Minibinder design against Comamonas SycN

The binder covers an exposed strand face of SycN, a type III secretion chaperone from Comamonas, along with the helical surface beside it. Every structure here is a prediction, and every change in binding is a model's assessment of it rather than a measurement.

Target sequence: MSMEQALADLGHRIGIAALAPGPNDSLQLRFASGAALGVARQGEQVVVHLSEPVAAHEATVLLLRAMKRAALPEAGAAAIQPGLFSADGQDWLVLALRLAEQGLGARELEQAMQGLQTLLQRLRSD

Starting binder: MLKITDKVVFKKANGEKNALLKTEKGDPAQIFPADEDNNVIPLFDEETADSDSLPSLEELKELIKKELGEFYKEIGRDKDEFELV

Predicted starting complex, target first:
């Protein structure tokens, strides 16, 4: 299944009509929370990424925490790649996953999104 | 997008890579996921920008090297490695 079909199916599951990549083979969604979700084709892979604004004084701590969690053994999941960058007037913590496009479906995309969201929430826990 | 003036790829023991970037505006460094060919994975349409609040490239490189190096030893990873490539 292609990224286009997987996104279309995901859109039907979550109630977003015409969910599809743009002319640059990517899709970005911004949420009212300030978080940003991206899905982009890169070669034979699809990159799913979830970003959120971070306060400057906590940015490095959160990045290192994410990198440490990514170093732990995890069963069955694609490796999560954390990042930290500045854009759009804000500092962002990003978590990314790379998935094979071949065989990709809406379920795999949704699982990736949920996994990234869960990790972001855990990084911020007291 | 700002012009990248320096790139160091940090390879973790699990094979994952992150690019540490310095742009023409200078410090602080940005960190992005990288692919198997050490290319930066573009995540946003927006251009990256300089930030006074993030560490410099060298500060971030040293923090990652120290903090992850110590952590890998604590969790008993086989290979005491992540490396700059």
């Amino acid at each position: 299944m292609s990224m286009e079909q997987a996104l279309a199916d995901l859109g039907h599951r979550i109630g977003i009509a015409a969910l599809a990549p743009g002319p640059n083979d990517s899709l970005q969604l911004r949420f009212a929370s300030g978080a940003a979700l991206g899905v982009a084709r890169q070669g034979e892979q699809v990159v799913v990424h979830l970003s959120e604004p971070v306060a400057a004084h906590e940015a490095t701590v959160l990045l290192l925490r994410a990198m440490k969690r990514a170093a732990l053994p995890e069963a069955g999941a694609a490796a999560i790649q954390p990042g930290l960058f500045s854009a759009d007037g804000q500092d962002w913590l990003v978590l990314a996953l790379r998935l094979a496009e071949q065989g990709l479906g809406a379920r795999e995309l949704e699982q990736a999104m949920q996994g990234l969201q869960t990790l972001l929430q855990r990084l911020r826990s007291d | 997008m700002l012009k990248i003036t320096d790139k160091v790829v940090f390879k973790k023991a699990n094979g994952e890579k992150n690019a540490l970037l310095k742009t023409e505006k200078g410090d602080p460094a940005q960190i992005f996921p990288a692919d198997e060919d050490n290319n930066v994975i573009p995540l946003f349409d927006e251009e990256t920008a300089d930030s006074d609040s993030l560490p410099s490239l060298e500060e971030l490189k040293e923090l990652i090297k120290k903090e992850l190096g110590e952590f890998y030893k604590e969790i008993g990873r086989d290979k005491d490695e992540f490396e700059l490539v």

At the outset, the binder's third strand pairs with the backbone of target L84. A long binder loop crosses target V47, H49 and F85, and the binder's helix lies along the target helix bearing M67, K68 and A71. Each step alters the working design, meaning the best binder so far.

Step 1. L68Q is expected to reduce affinity. This leucine in the binder's helix packs against target M67 and K68, and with glutamine the complex cannot be modelled reliably. A polar amide is probably a poor partner for methionine and the aliphatic stem of lysine.

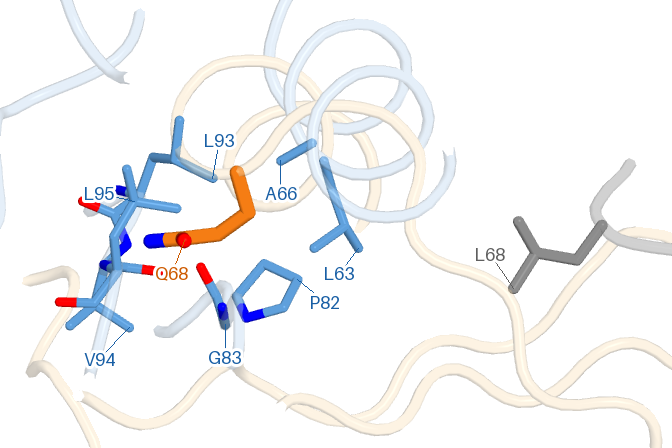
L68Q laid onto the earlier pose near target L63, A66, P82 and G83, with the old side chain gray, the new one orange and target residues blue. Here and below, any dashes link polar atoms that lie close in one sampled model; the description keeps to bonds found in a majority of the models.

Step 2. With Y72F, predicted affinity falls. The helix tyrosine rests on target A71, while the phenylalanine variant has no dependable placement. Only the hydroxyl is removed, and the contact with alanine does not explain why it matters.

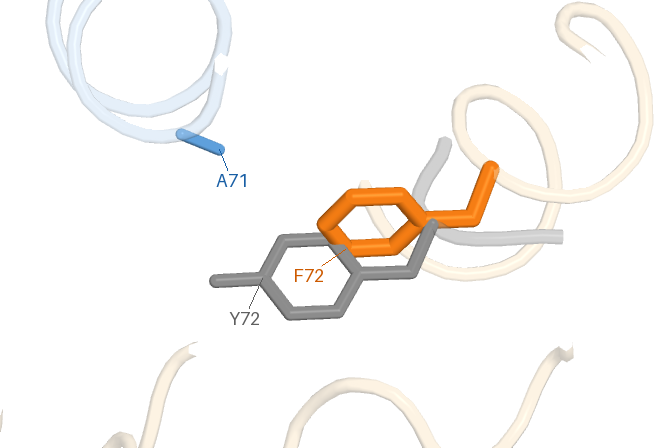
Y72F beside target A71.

Step 3. T48V/D50P gives a predicted gain and becomes the working design. In the binder's long loop, T48 grazes target S86 and A87, and D50 has no steady partner. Afterwards, valine and proline each just brush target S86. Such light contacts explain little. Proline may stiffen the loop, though neither change is tested alone.

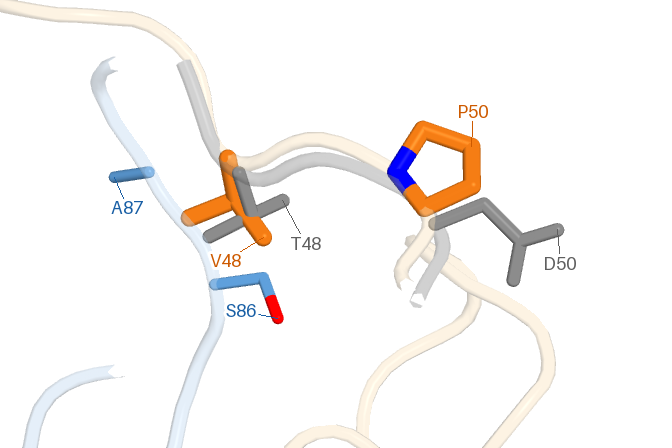
T48V/D50P near target S86 and A87.

Step 4. Predicted affinity falls sharply with A19K/I75L. Binder A19, in the second strand, has no regular target contact, and I75 in the helix only skims target L72. The variant's binding position is uncertain. The new charge or the altered branching might disturb the binder's own packing.

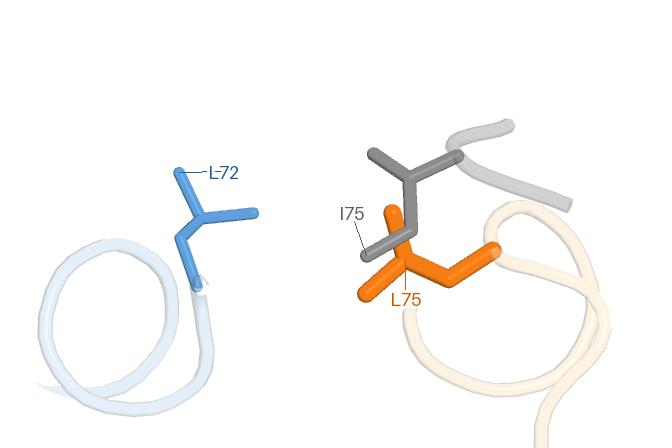
I75L beside target L72.

Step 5. I31F leaves predicted affinity about level and is not kept. This third-strand position retains its backbone hydrogen bond with target L84, and the ring packs on that leucine. Elsewhere, binder I41 loses contact with target R98. The site appears to accommodate a larger hydrophobic group without rewarding it.

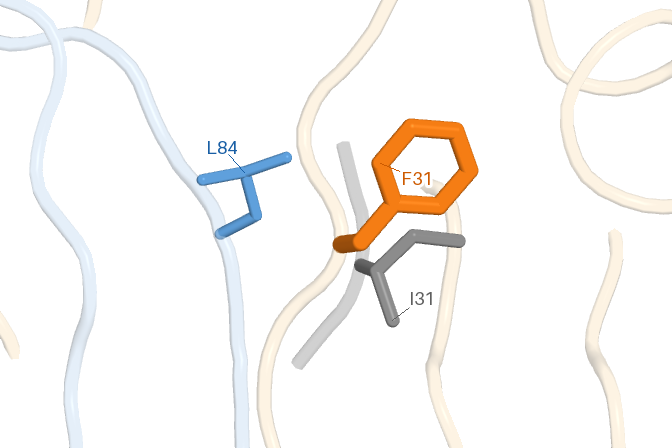
I31F beside target L84.

Step 6. N18Y brings a predicted loss. In the second strand, the asparagine lightly touches target Q81, whereas tyrosine packs on both Q81 and P82. However, the salt bridge from binder E46 to target R30 disappears, so the added local packing may come at a cost elsewhere.

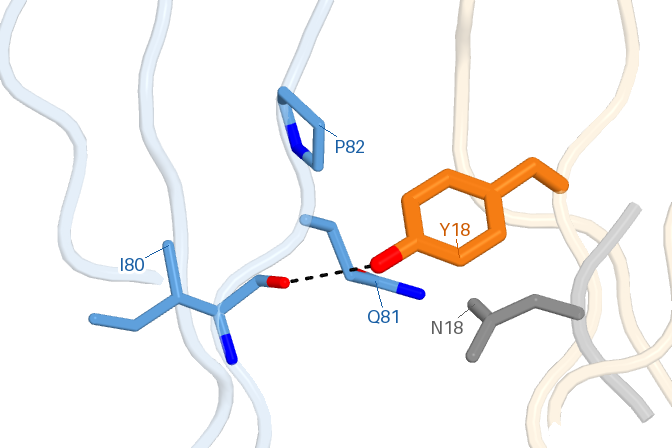
N18Y near target I80, Q81 and P82, with the old binder laid onto the new pose.

Step 7. K12S makes little difference to predicted affinity, and the working design stands. The first-strand lysine hydrogen-bonds to the backbone of target A78, while serine sits against target A70. Binder A34 gains a hydrogen bond to target R98, and binder D35 and V40 engage target Q42. These gains seem to be offset as binder I41 leaves target R98 and the E46 salt bridge breaks.

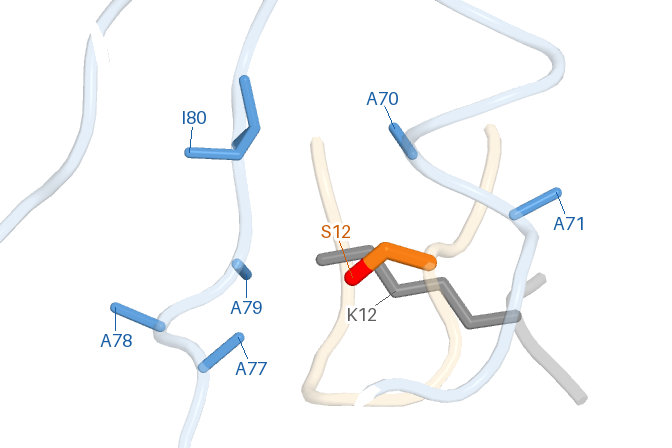
K12S near target A70, A71 and A77 through I80.

Step 8. Q30L/F71Y is expected to enhance affinity greatly and is carried forward. In the third strand, leucine gives up glutamine's hydrogen bond to the target S86 backbone but still packs on target F85, plausibly a better match for that aromatic ring. In the helix, tyrosine keeps phenylalanine's contacts with target K68 and L72, though not A71.

Binder I31 now reaches target M67, and binder P42 packs and hydrogen-bonds with target Q42. Binder E46 loses both its salt bridge and its unfavorable proximity to target D88. The credit cannot be divided between the two changes.

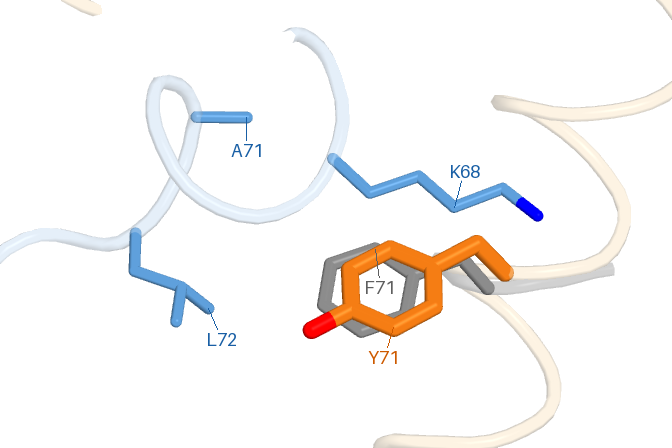
F71Y beside target K68, A71 and L72.

Step 9. Predicted affinity falls with F44G. The loop phenylalanine lies against target H49 and F85, but glycine scarcely reaches H49. Neighboring binder L43 also loses its backbone hydrogen bond to that histidine. The ring probably both covers this aromatic patch and steadies the loop.

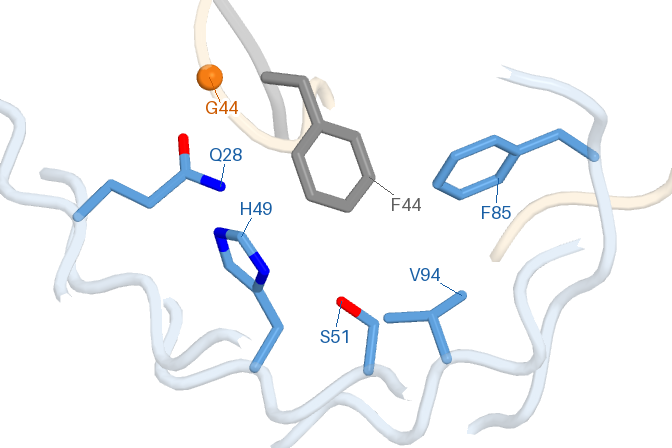
F44G near target Q28, H49, S51, F85 and V94.

Step 10. P33R/D35E produces a large predicted loss. Binder P33, in the third strand, packs on target Q81, and D35 in the following loop grazes target R98. Neither replacement holds a steady contact. The binder shifts, and its residues E16, K17 and N18 lose interactions with target Q81 and P82, which may account for the decline.

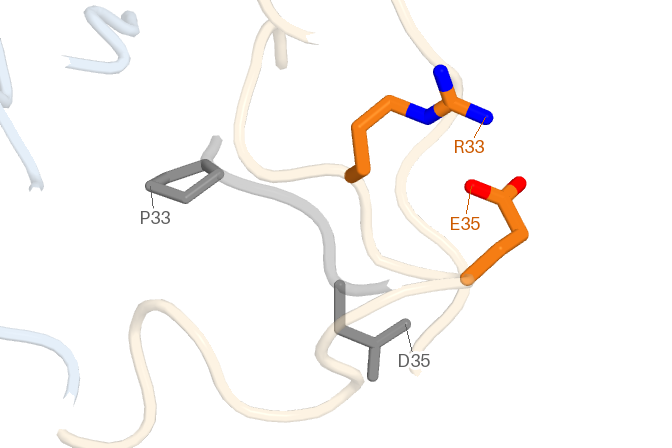
P33R/D35E, with the old binder laid onto the new pose and no target residue close enough to draw.

Step 11. E36D/P42L is expected to reduce affinity substantially. At loop position 36, the shorter acid preserves the salt bridge to target R98. At position 42, leucine loses proline's packing and backbone hydrogen bond with target Q42, and binder S51 and S53 lose contacts farther along. A less constrained loop is a possible cause, although the changes are not separated.

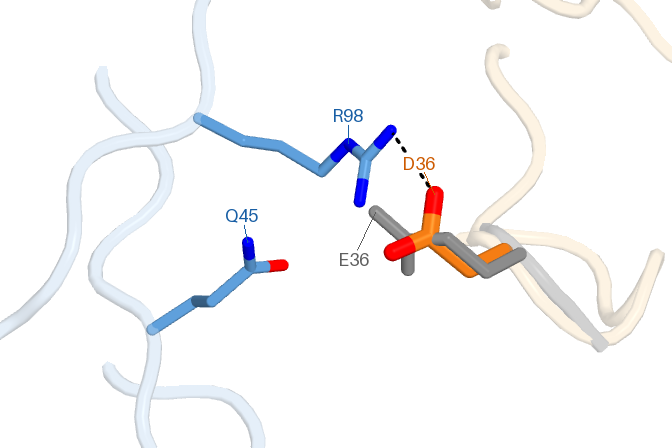
E36D near target Q45 and R98.

Step 12. For F32H/L43F, predicted affinity drops steeply. Binder F32, in the third strand, packs on target F85. Loop residue L43 sits on target H49, V94 and A96, with a backbone hydrogen bond to H49. No trustworthy complex emerges for the variant. Histidine may be too polar for its site, or phenylalanine too bulky for the leucine's.

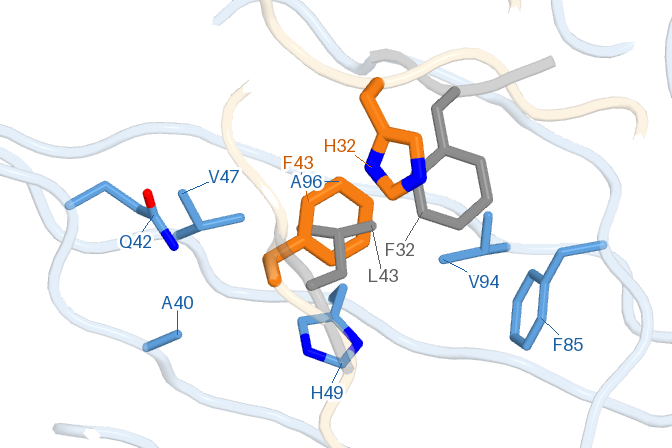
F32H/L43F near target Q42, V47, H49, F85, V94 and A96.

Step 13. I31L results in a predicted loss. In the working design, this strand isoleucine packs on target L63, M67, G83 and L84. Leucine retains the backbone pairing with L84 but packs only on L63. Since phenylalanine was tolerated in an earlier background, the problem is probably leucine's particular shape.

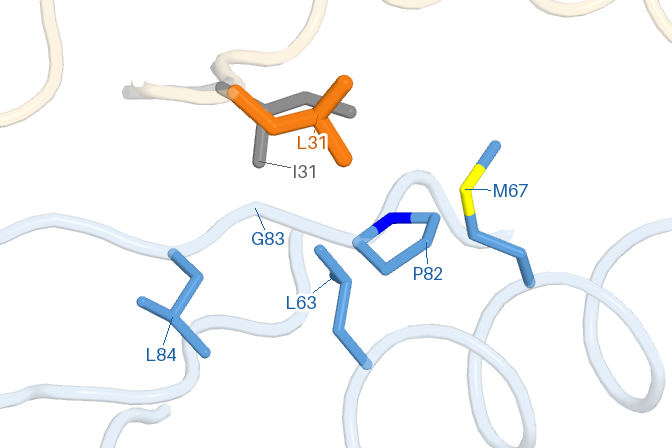
I31L near target L63, M67, P82, G83 and L84.

Step 14. I41E sharply lowers predicted affinity. The loop isoleucine packs on target Q42, V47 and R98, whereas glutamate makes only glancing contact with Q42. It forms no salt bridge with the arginine, and the existing one from binder E36 is lost. This site seems to need a nonpolar surface despite the nearby positive charge.

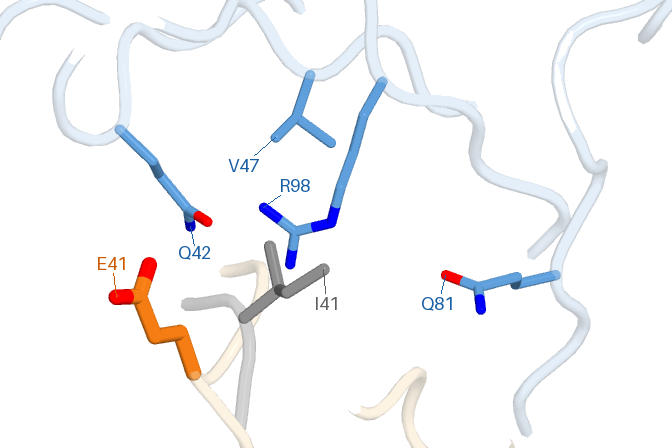
I41E near target Q42, V47, Q81 and R98.

Step 15. A large predicted loss follows P50T/S51Y. In the loop, binder P50 brushes target S86, while S51 packs on target F85 and hydrogen-bonds to target D91. The model cannot place the variant with confidence. Tyrosine may crowd the serine's site, or removing proline may loosen the loop.

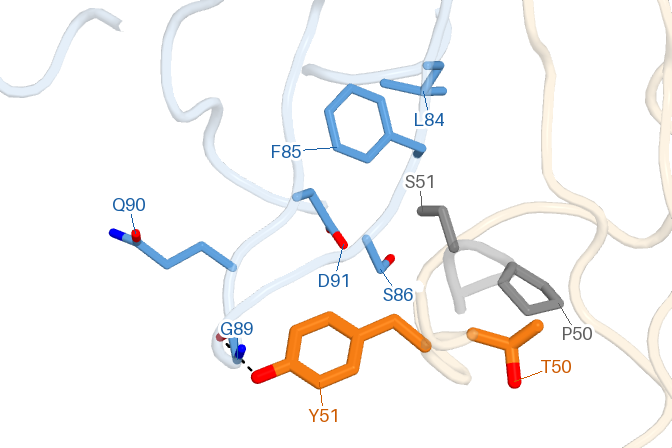
P50T/S51Y near target L84, F85, S86 and D91.

Step 16. L30V/E36Q is expected to reduce affinity. Valine maintains the third strand's contact with target F85, but neutral glutamine in the loop turns the salt bridge with target R98 into a faint touch. Binder E46 also approaches the like-charged target D88 again. These electrostatic effects could explain the result, though the smaller valine may contribute.

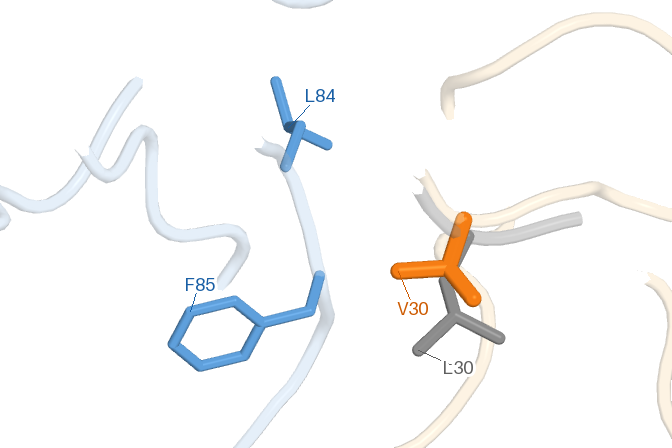
L30V beside target L84 and F85.

Step 17. With D35E, predicted affinity falls a long way. The loop aspartate only grazes target R98, yet lengthening it by a methylene leaves the binder's placement in doubt. The contacts do not explain this. It does show that D35E could suffice for the predicted loss in step 10, leaving the effect of P33R unknown.

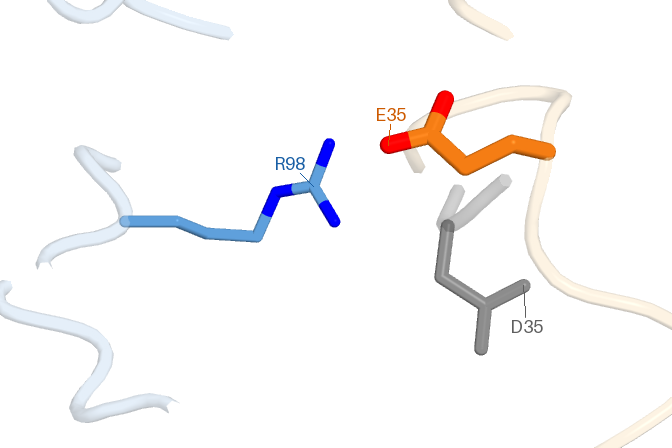
D35E laid onto the earlier pose near target R98.

Step 18. F32M raises predicted affinity and joins the working design. Methionine packs on target F85 from the third strand, as phenylalanine did. Binder F44 gains contacts with target S51, A87 and W92, while binder D45 and S53 lose hydrogen bonds. A flexible, still nonpolar side chain may let the neighboring loop settle more closely.

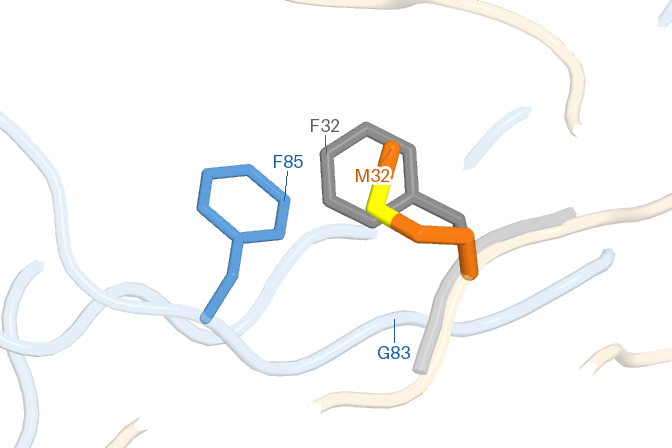
F32M beside target G83 and F85.

Step 19. N18Q/L54K leads to a steep predicted loss. Binder N18, in the second strand, hydrogen-bonds to the backbone of target P82, and loop residue L54 packs on target L84. The variant yields no reliable arrangement. The longer amide may overshoot its partner, or lysine may put a charge against a hydrophobic surface.

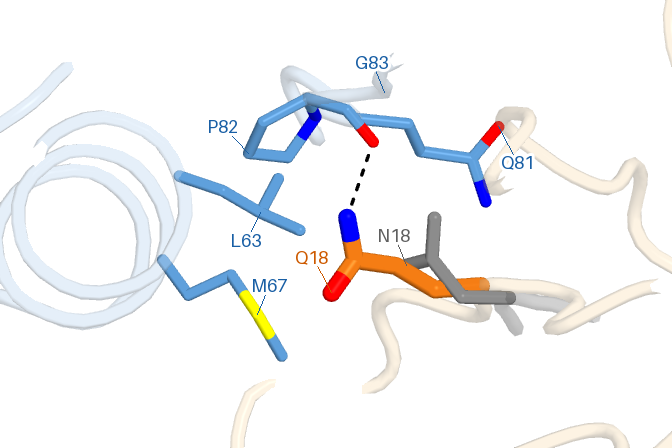
N18Q near target L63, M67, Q81, P82 and G83.

The best design overall comes from step 18 and carries Q30L/F32M/T48V/D50P/F71Y. Its interface is modelled with confidence, and its predicted affinity is far above that of the starting binder.

Final binder: MLKITDKVVFKKANGEKNALLKTEKGDPALIMPADEDNNVIPLFDEEVAPSDSLPSLEELKELIKKELGEYYKEIGRDKDEFELV

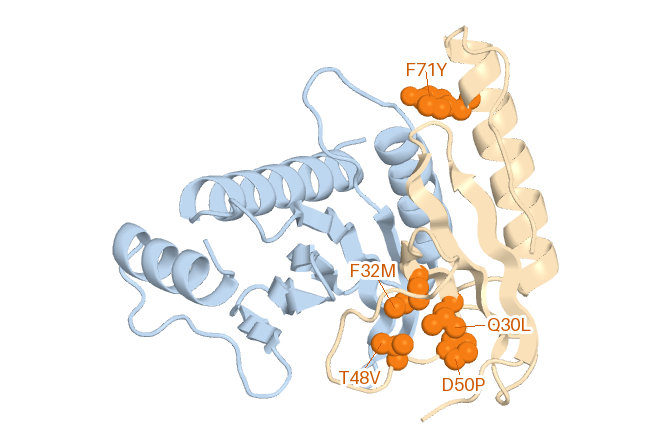
The final complex, with the target pale blue, the binder pale orange and side chains that differ from the start as orange spheres.

The predictions favor a binder that pairs its backbone with target L84 and surrounds target F85 with nonpolar side chains, here L30, M32, F44 and V48. Isoleucine suits binder position 31, where it spans target L63, M67 and L84. The loop does best with hydrophobic I41 on target V47 and R98 and aromatic F44 on target H49. In the binder's helix, the favored residues are L68 against target M67 and Y72 against target A71.

Paired changes give less certain support for keeping binder N18, P42, L43, P50 and L54, a small polar residue at position 51 facing target D91, and an acid at position 36 facing target R98. The predictions argue against putting polar or charged groups at the hydrophobic contacts, stripping the ring from binder F44, or adding one at position 18. They also discourage treating conservative swaps as safe, since I31L, D35E and Y72F each lower predicted affinity.